Interviewer: The target is a tetratricopeptide repeat protein with this sequence: MSRIEKLLEFMKTSGKDSFLQHALALEYIKVDKDEEARKLFNELLLREPTYIGSYYHLGKLLERVADFDKAIRIYKRGMEEAKKAGDQHSYNELQGALEDLEE

The starting binder is this nanobody: EVQLVESGGGLVQPGGSLTLSCAASGFPVSIFNMAWYRQAPGKKRELVAGITSRGSTKYMDSVKGRFTISRDNAKNSVYLQMNSLRAEDTAVYYCATSLDNDPTIPVDDSDYDLWGQGTLVTVSS

In silico complex, binder last:
């Protein structure tokens, strides 16, 4: 059973778990299923906007599909949430990604 | 499960009024930008109105003065009040949400991250 199949099976009983959705989205990225990954990140971050780790990966996914303007806006949203949470490490990571993209 | 469900569409005569509702489930409308789009047969989906998380609004030129977007955070809903309806307002109306917090309300529908299934408005005599 593939890692994607295992995650999907586990999610059938666990429902809307942000850790599992994040993990599944990363697995979809590995197999070039970018639209599936984007849908998972969108659902996750709408439900739990404070799941800060997902903003970085969504931003990188958007860069990969050349949606640079949206990536910039997603990084900025993630920095806003990191600041509210006092999560300096995530804030700095997102800021670095934003600065690299805006150069 | 996050979703948007539109309601309130129907058949109305020219000059009439309708109120569309968009109920959000699984997430709060209060912290996201929200928009109404419409799609007439054979046409591209176009922005009708938007409201930012901070309450600023934007309208397409053809609906200014006739349509009003509003948000009720207690009901977790967004509304579109449509007055002085015209035949060209006939379309399927969609509610949409954006994860970003762009203060200018993007026009491009690719900037919206969750969409409802739509509600049909028909303006006909």
């Amino acid at each position: 059973m593939s890692r994607i199949e295992k995650l999907l099976e586990f999610m059938k009983t666990s429902g809307k778990d942000s850790f599992l959705q994040h993990a599944l989205a990363l697995e979809y990225i590995k197999v070039d299923k970018d639209e599936e990954a984007r849908k998972l990140f969108n659902e996750l971050l709408l439900r739990e906007p404070t799941y800060i780790g997902s903003y970085y990966h969504l931003g990188k996914l958007l860069e990969r599909v050349a949606d640079f303007d949206k990536a910039i806006r997603i990084y900025k949203r993630g920095m806003e949430e990191a600041k509210k949470a006092g999560d300096q490490h995530s804030y700095n990571e997102l800021q670095g990604a934003l600065e690299d993209l805006e150069e | 499960e996050v979703q948007l469900v539109e309601s309130g569409g129907g058949l109305v005569q020219p000059g009439g009024s309708l109120t569309l509702s968009c109920a959000a489930s699984g997430f709060p409308v209060s912290i996201f930008n929200m928009a109404w789009y419409r799609q007439a047969p054979g046409k591209k989906r176009e922005l009708v109105a938007g409201i930012t998380s901070r309450g600023s609004t934007k309208y397409m030129d053809s609906v200014k003065g006739r349509f009003t977007i509003s948000r009720d955070n207690a009901k977790n809903s967004v509304y579109l009040q449509m007055n002085s309806l015209r035949a060209e307002d006939t379309a399927v109306y969609y509610c949409a949400t954006s994860l970003d917090n762009d203060p200018t309300i993007p026009v491009d529908d690719s900037d919206y991250d969750l969409w409802g299934q739509g509600t049909l408005v028909t303006v006909s005599s």

Where do they meet?

Designer: Numbering each chain sequentially, the site has a nonpolar patch around target L45, L46, P49 and I74, and a basic stretch of target K70, R73 and R77. The nanobody covers the patch with framework V2, CDR1 residues F27, I31 and F32, and CDR3 residues L99 and L114. Its CDR3 aspartates 100, 102, 111 and 113 pair with target K70 or R73. All structures and outcomes here come from comparing predicted interfaces, not from measurement.

Interviewer: With the start as the current lead, what does N to G at position 101, in CDR3, do?

Designer: Predicted binding is weaker. Binder N101 rests against target R77, and with glycine the model cannot place the nanobody reliably. Removing the side chain may cost that contact and loosen the loop.

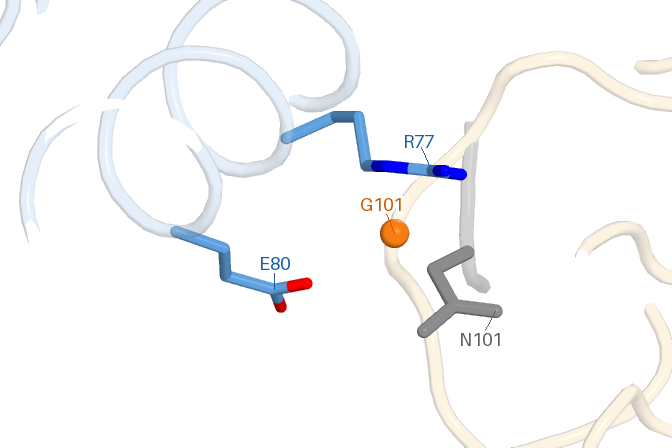
N to G at binder position 101, with the old residue in gray, the new in orange, and target R77 and E80 in blue. Here and below, any dashes link polar atoms that lie close in one sampled model; the discussion ignores those that don't recur across predictions.

Interviewer: And D to E at position 111, in the same loop?

Designer: That mutant underperforms in silico. Binder D111 forms a salt bridge with target R73 and a backbone hydrogen bond to K70, close to the target's acidic D67. Glutamate yields no dependable pose. It keeps the charge, so its extra length probably fits badly among these charged neighbours.

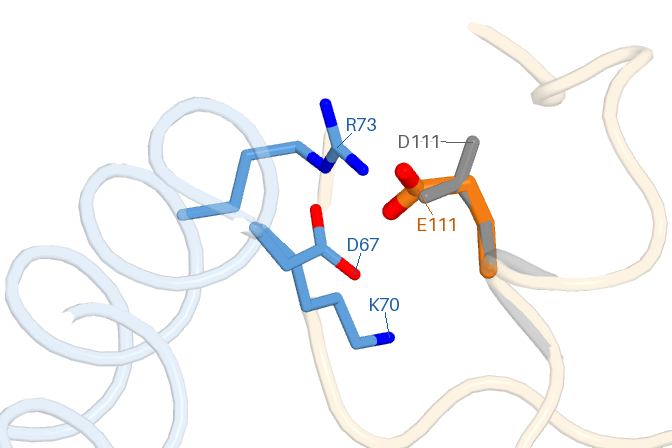
D to E at position 111, overlaid on the earlier pose beside target D67, K70 and R73.

Interviewer: What about L to I at position 99?

Designer: Predicted binding is about the same, so leucine stays. Both residues nestle against target N42, L45, L46 and I74 and hydrogen-bond to R77 through the backbone. This largely nonpolar spot seems to accept either shape.

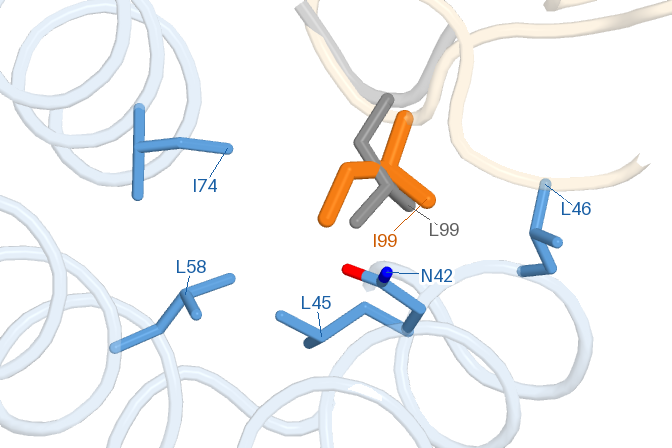
L to I at position 99, among target N42, L45, L46, L58 and I74.

Interviewer: And L to I at position 114?

Designer: It is a poorer predicted binder. L114, at the end of CDR3, leans on target L46, while the isoleucine mutant's placement is uncertain. Branching nearer the backbone may disturb that fit.

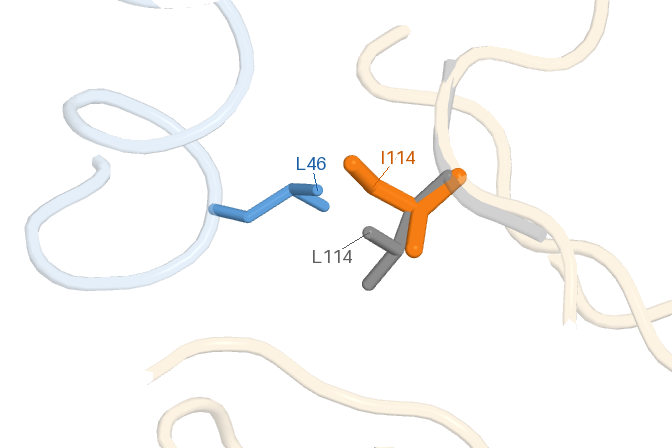
L to I at position 114, next to target L46.

Interviewer: How does D to W at position 102 fare?

Designer: By the model, it is less likely to bind. Binder D102 lies against target R73 and forms a salt bridge with it. The mutant has no trustworthy pose, perhaps because a bulky ring is hard to accommodate here. The charge goes too, and this edit cannot separate the two effects.

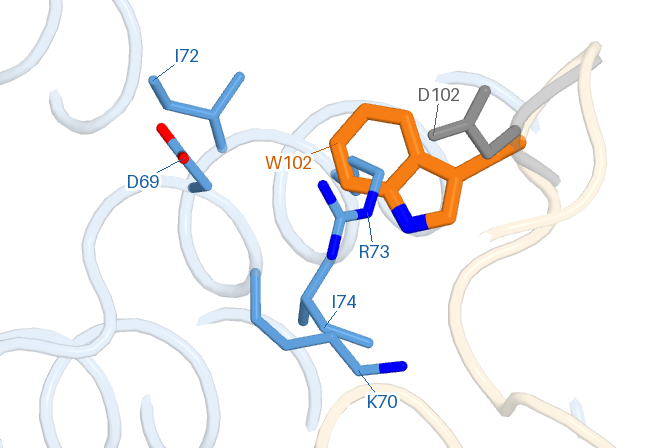
D to W at position 102, overlaid on the earlier pose near target K70, R73 and I74.

Interviewer: Over in CDR1, what about F to M at position 32?

Designer: The mutant underperforms in silico. Binder F32 covers target L46 and P49, and with methionine no clear arrangement emerges. A flat, rigid ring plausibly covers this patch better than a flexible chain.

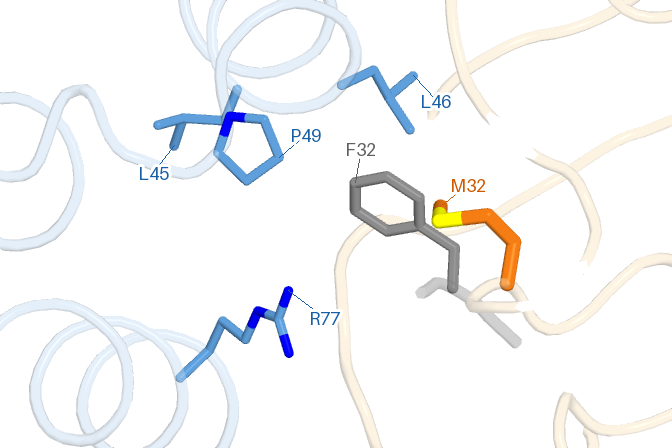
F to M at position 32, with target L45, L46, P49 and R77.

Interviewer: Back in CDR3, D to Q at position 100?

Designer: That weakens predicted binding. Binder D100 forms salt bridges with both target K70 and R73, and lies along R73. Neutral glutamine cannot make those bridges, which may be why the model is unsure of the complex.

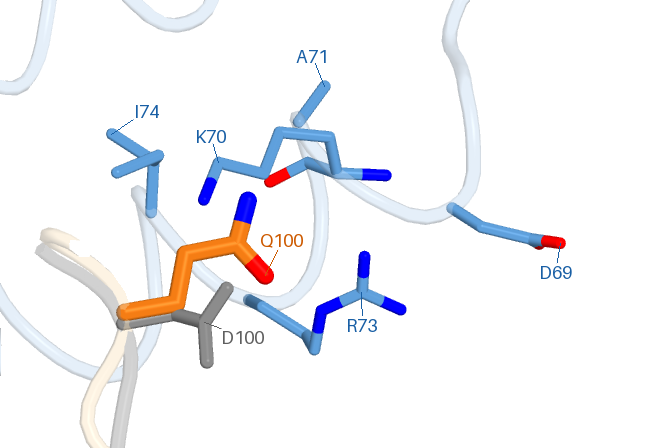
D to Q at position 100, overlaid on the earlier pose by target K70, R73 and I74.

Interviewer: What does N to T at position 101 give?

Designer: A poorer predicted binder. Asparagine's contact with target R77 gives way to an uncertain pose. Threonine is also small and polar, so asparagine's particular shape or amide seems to matter.

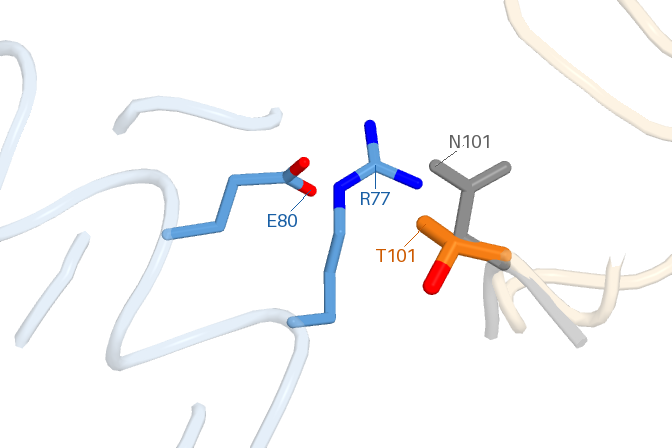
N to T at position 101, near target R77 and E80.

Interviewer: And D to W at position 100?

Designer: This mutant is less likely to bind, by the model, and has no reliable placement. Tryptophan can stack on arginine in principle, but that apparently does not replace aspartate's charge pairing with target K70 and R73.

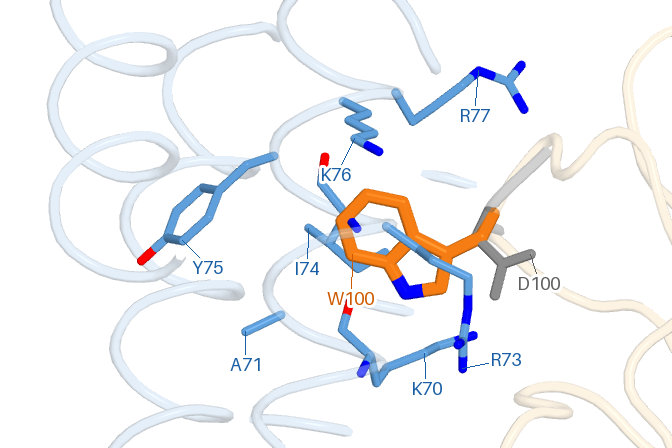
D to W at position 100, overlaid on the earlier pose with target K70, R73, I74 and R77.

Interviewer: What about D to E at position 100?

Designer: Predicted binding is weaker, and the start remains the current lead. Glutamate keeps the charge, yet the pose is unsettled. Taken with glutamine and tryptophan, this suggests that bridging target K70 and R73 takes both a negative charge and aspartate's short reach.

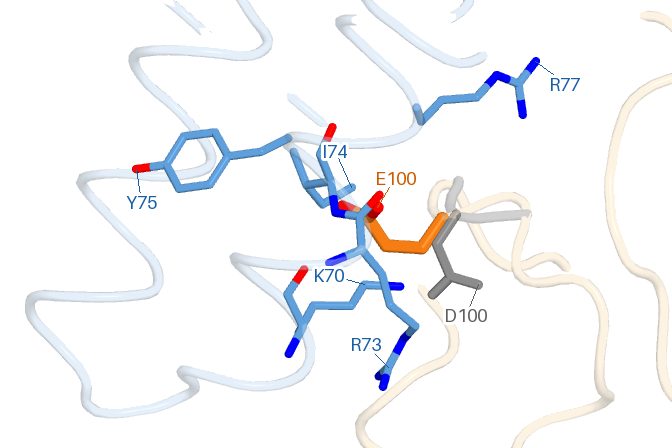
D to E at position 100, overlaid on the earlier pose near target K70, R73 and R77.

Interviewer: How about P to L at position 106, also in CDR3?

Designer: It outperforms the start in silico and becomes the current lead. Proline has no consistent contact with the target, whereas leucine lies against target R73, probably along the nonpolar part of its side chain. Replacing proline may also free the backbone. Meanwhile, binder V2 loses its contact with target R47, and binder D102 loses its salt bridge to target R73.

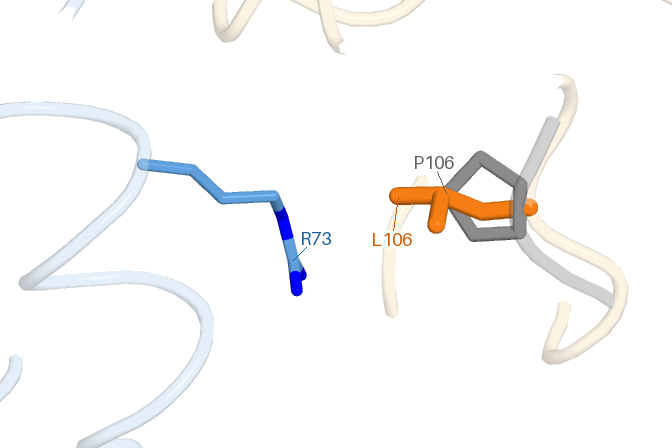
P to L at position 106, beside target R73.

Interviewer: On that background, N to D at position 101?

Designer: It underperforms in silico, so asparagine stays. Binder N101 still rests on target R77, but aspartate gives no convincing pose. An acid might seem suited to arginine, but target E80 is also nearby and may repel it.

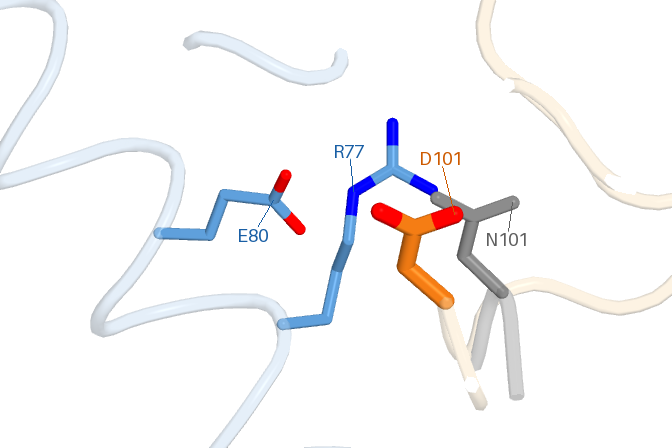
N to D at position 101, with target R77 and E80.

Interviewer: What does Y to W at position 112 do?

Designer: Predicted binding is stronger, and the edit joins L106 in the current lead. Neither ring at this CDR3 position keeps in contact with the target, so the contacts do not explain the gain.

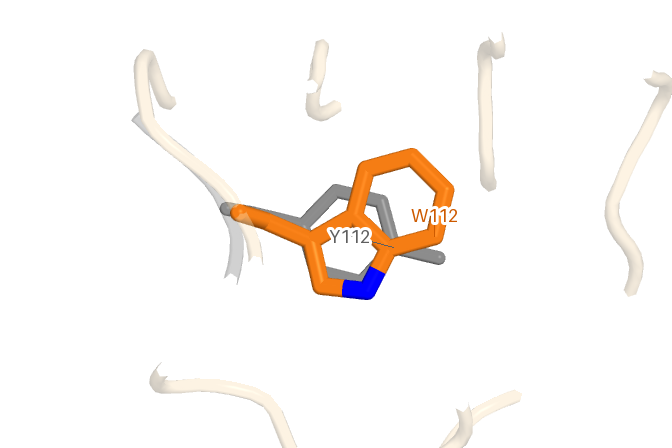
Y to W at position 112, with no target residue close enough to draw.

Interviewer: And N to G at position 101, on this background?

Designer: It is far less likely to bind, by the model, and is not kept. The side chain that meets target R77 is gone, and the pose is again uncertain. L106 and W112 do not appear to make asparagine dispensable.

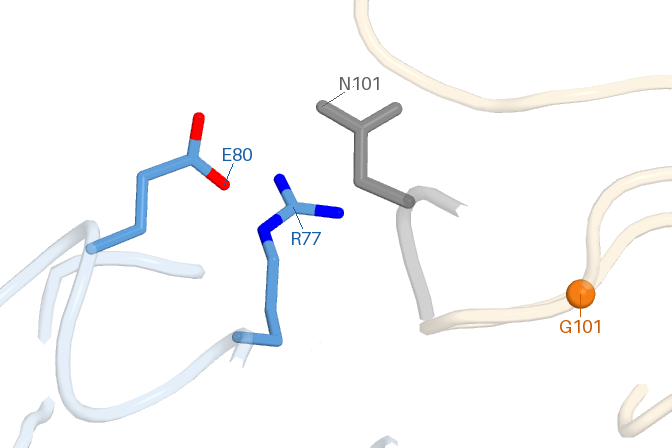
N to G at position 101, overlaid on the earlier pose by target R77 and E80.

Interviewer: What about D to S at position 102?

Designer: This is a better predicted binder, and serine is carried forward. In the current lead, D102 still touches target R73 but has no salt bridge, and serine only grazes that arginine. Given the tryptophan result, I infer that a small side chain suits this position, with charge unnecessary once L106 is present.

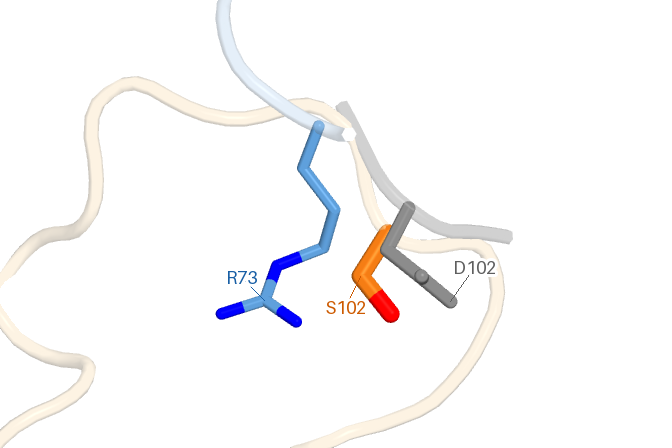
D to S at position 102, next to target R73.

Interviewer: And L to V at position 99?

Designer: The mutant outperforms the current lead in silico and replaces it. By now, leucine contacts target N42, L45 and L46 but no longer I74. Valine keeps those contacts and the backbone hydrogen bond to target R77, and regains I74. Since isoleucine makes little difference on the starting background, smaller size may matter more than branching, perhaps letting the loop sit closer.

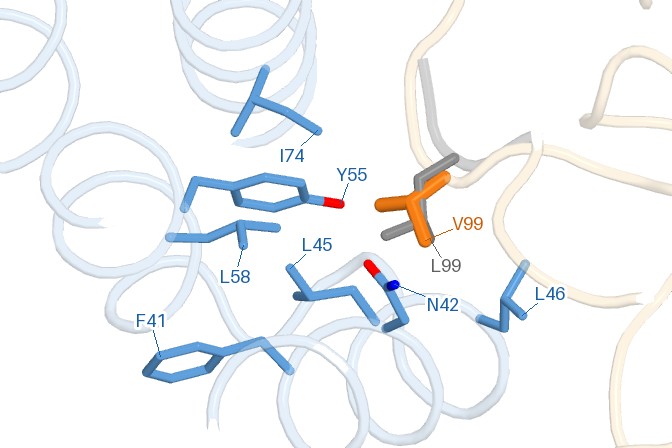
L to V at position 99, among target residues including N42, L45, L46 and I74.

Interviewer: Which design comes out best overall?

Designer: The one carrying V99, S102, L106 and W112, whose predicted binding is far stronger than the start's: EVQLVESGGGLVQPGGSLTLSCAASGFPVSIFNMAWYRQAPGKKRELVAGITSRGSTKYMDSVKGRFTISRDNAKNSVYLQMNSLRAEDTAVYYCATSVDNSPTILVDDSDWDLWGQGTLVTVSS

Its interface is modelled with confidence. Target E80 now forms a salt bridge with binder R54, in CDR2, and a hydrogen bond with binder N101. Binder T97 also meets target L46, and binder F32 reaches target R77.

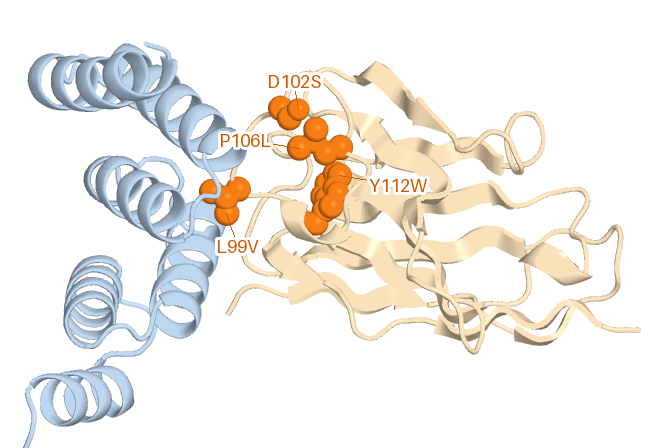
The whole final complex, with the target in pale blue, the binder in pale orange and the side chains that differ from the start as orange spheres.

Interviewer: So what does this target want from a binder?

Designer: The predictions favor well-fitted nonpolar cover around target L46: phenylalanine at binder position 32, leucine at 114 and a compact valine at 99. Facing target K70 and R73, they favor short aspartates at 100 and 111, leucine at 106 and a small, neutral serine at 102. Binder D113 also pairs with K70, though no mutant tests it. Asparagine is preferred at 101, by target R77 and E80, and tryptophan at 112, for reasons that remain unclear.

They argue against lengthening the aspartates at 100 and 111, neutralizing 100, or putting tryptophan at 100 or 102. They also disfavor glycine, threonine or aspartate at 101, methionine at 32 and isoleucine at 114.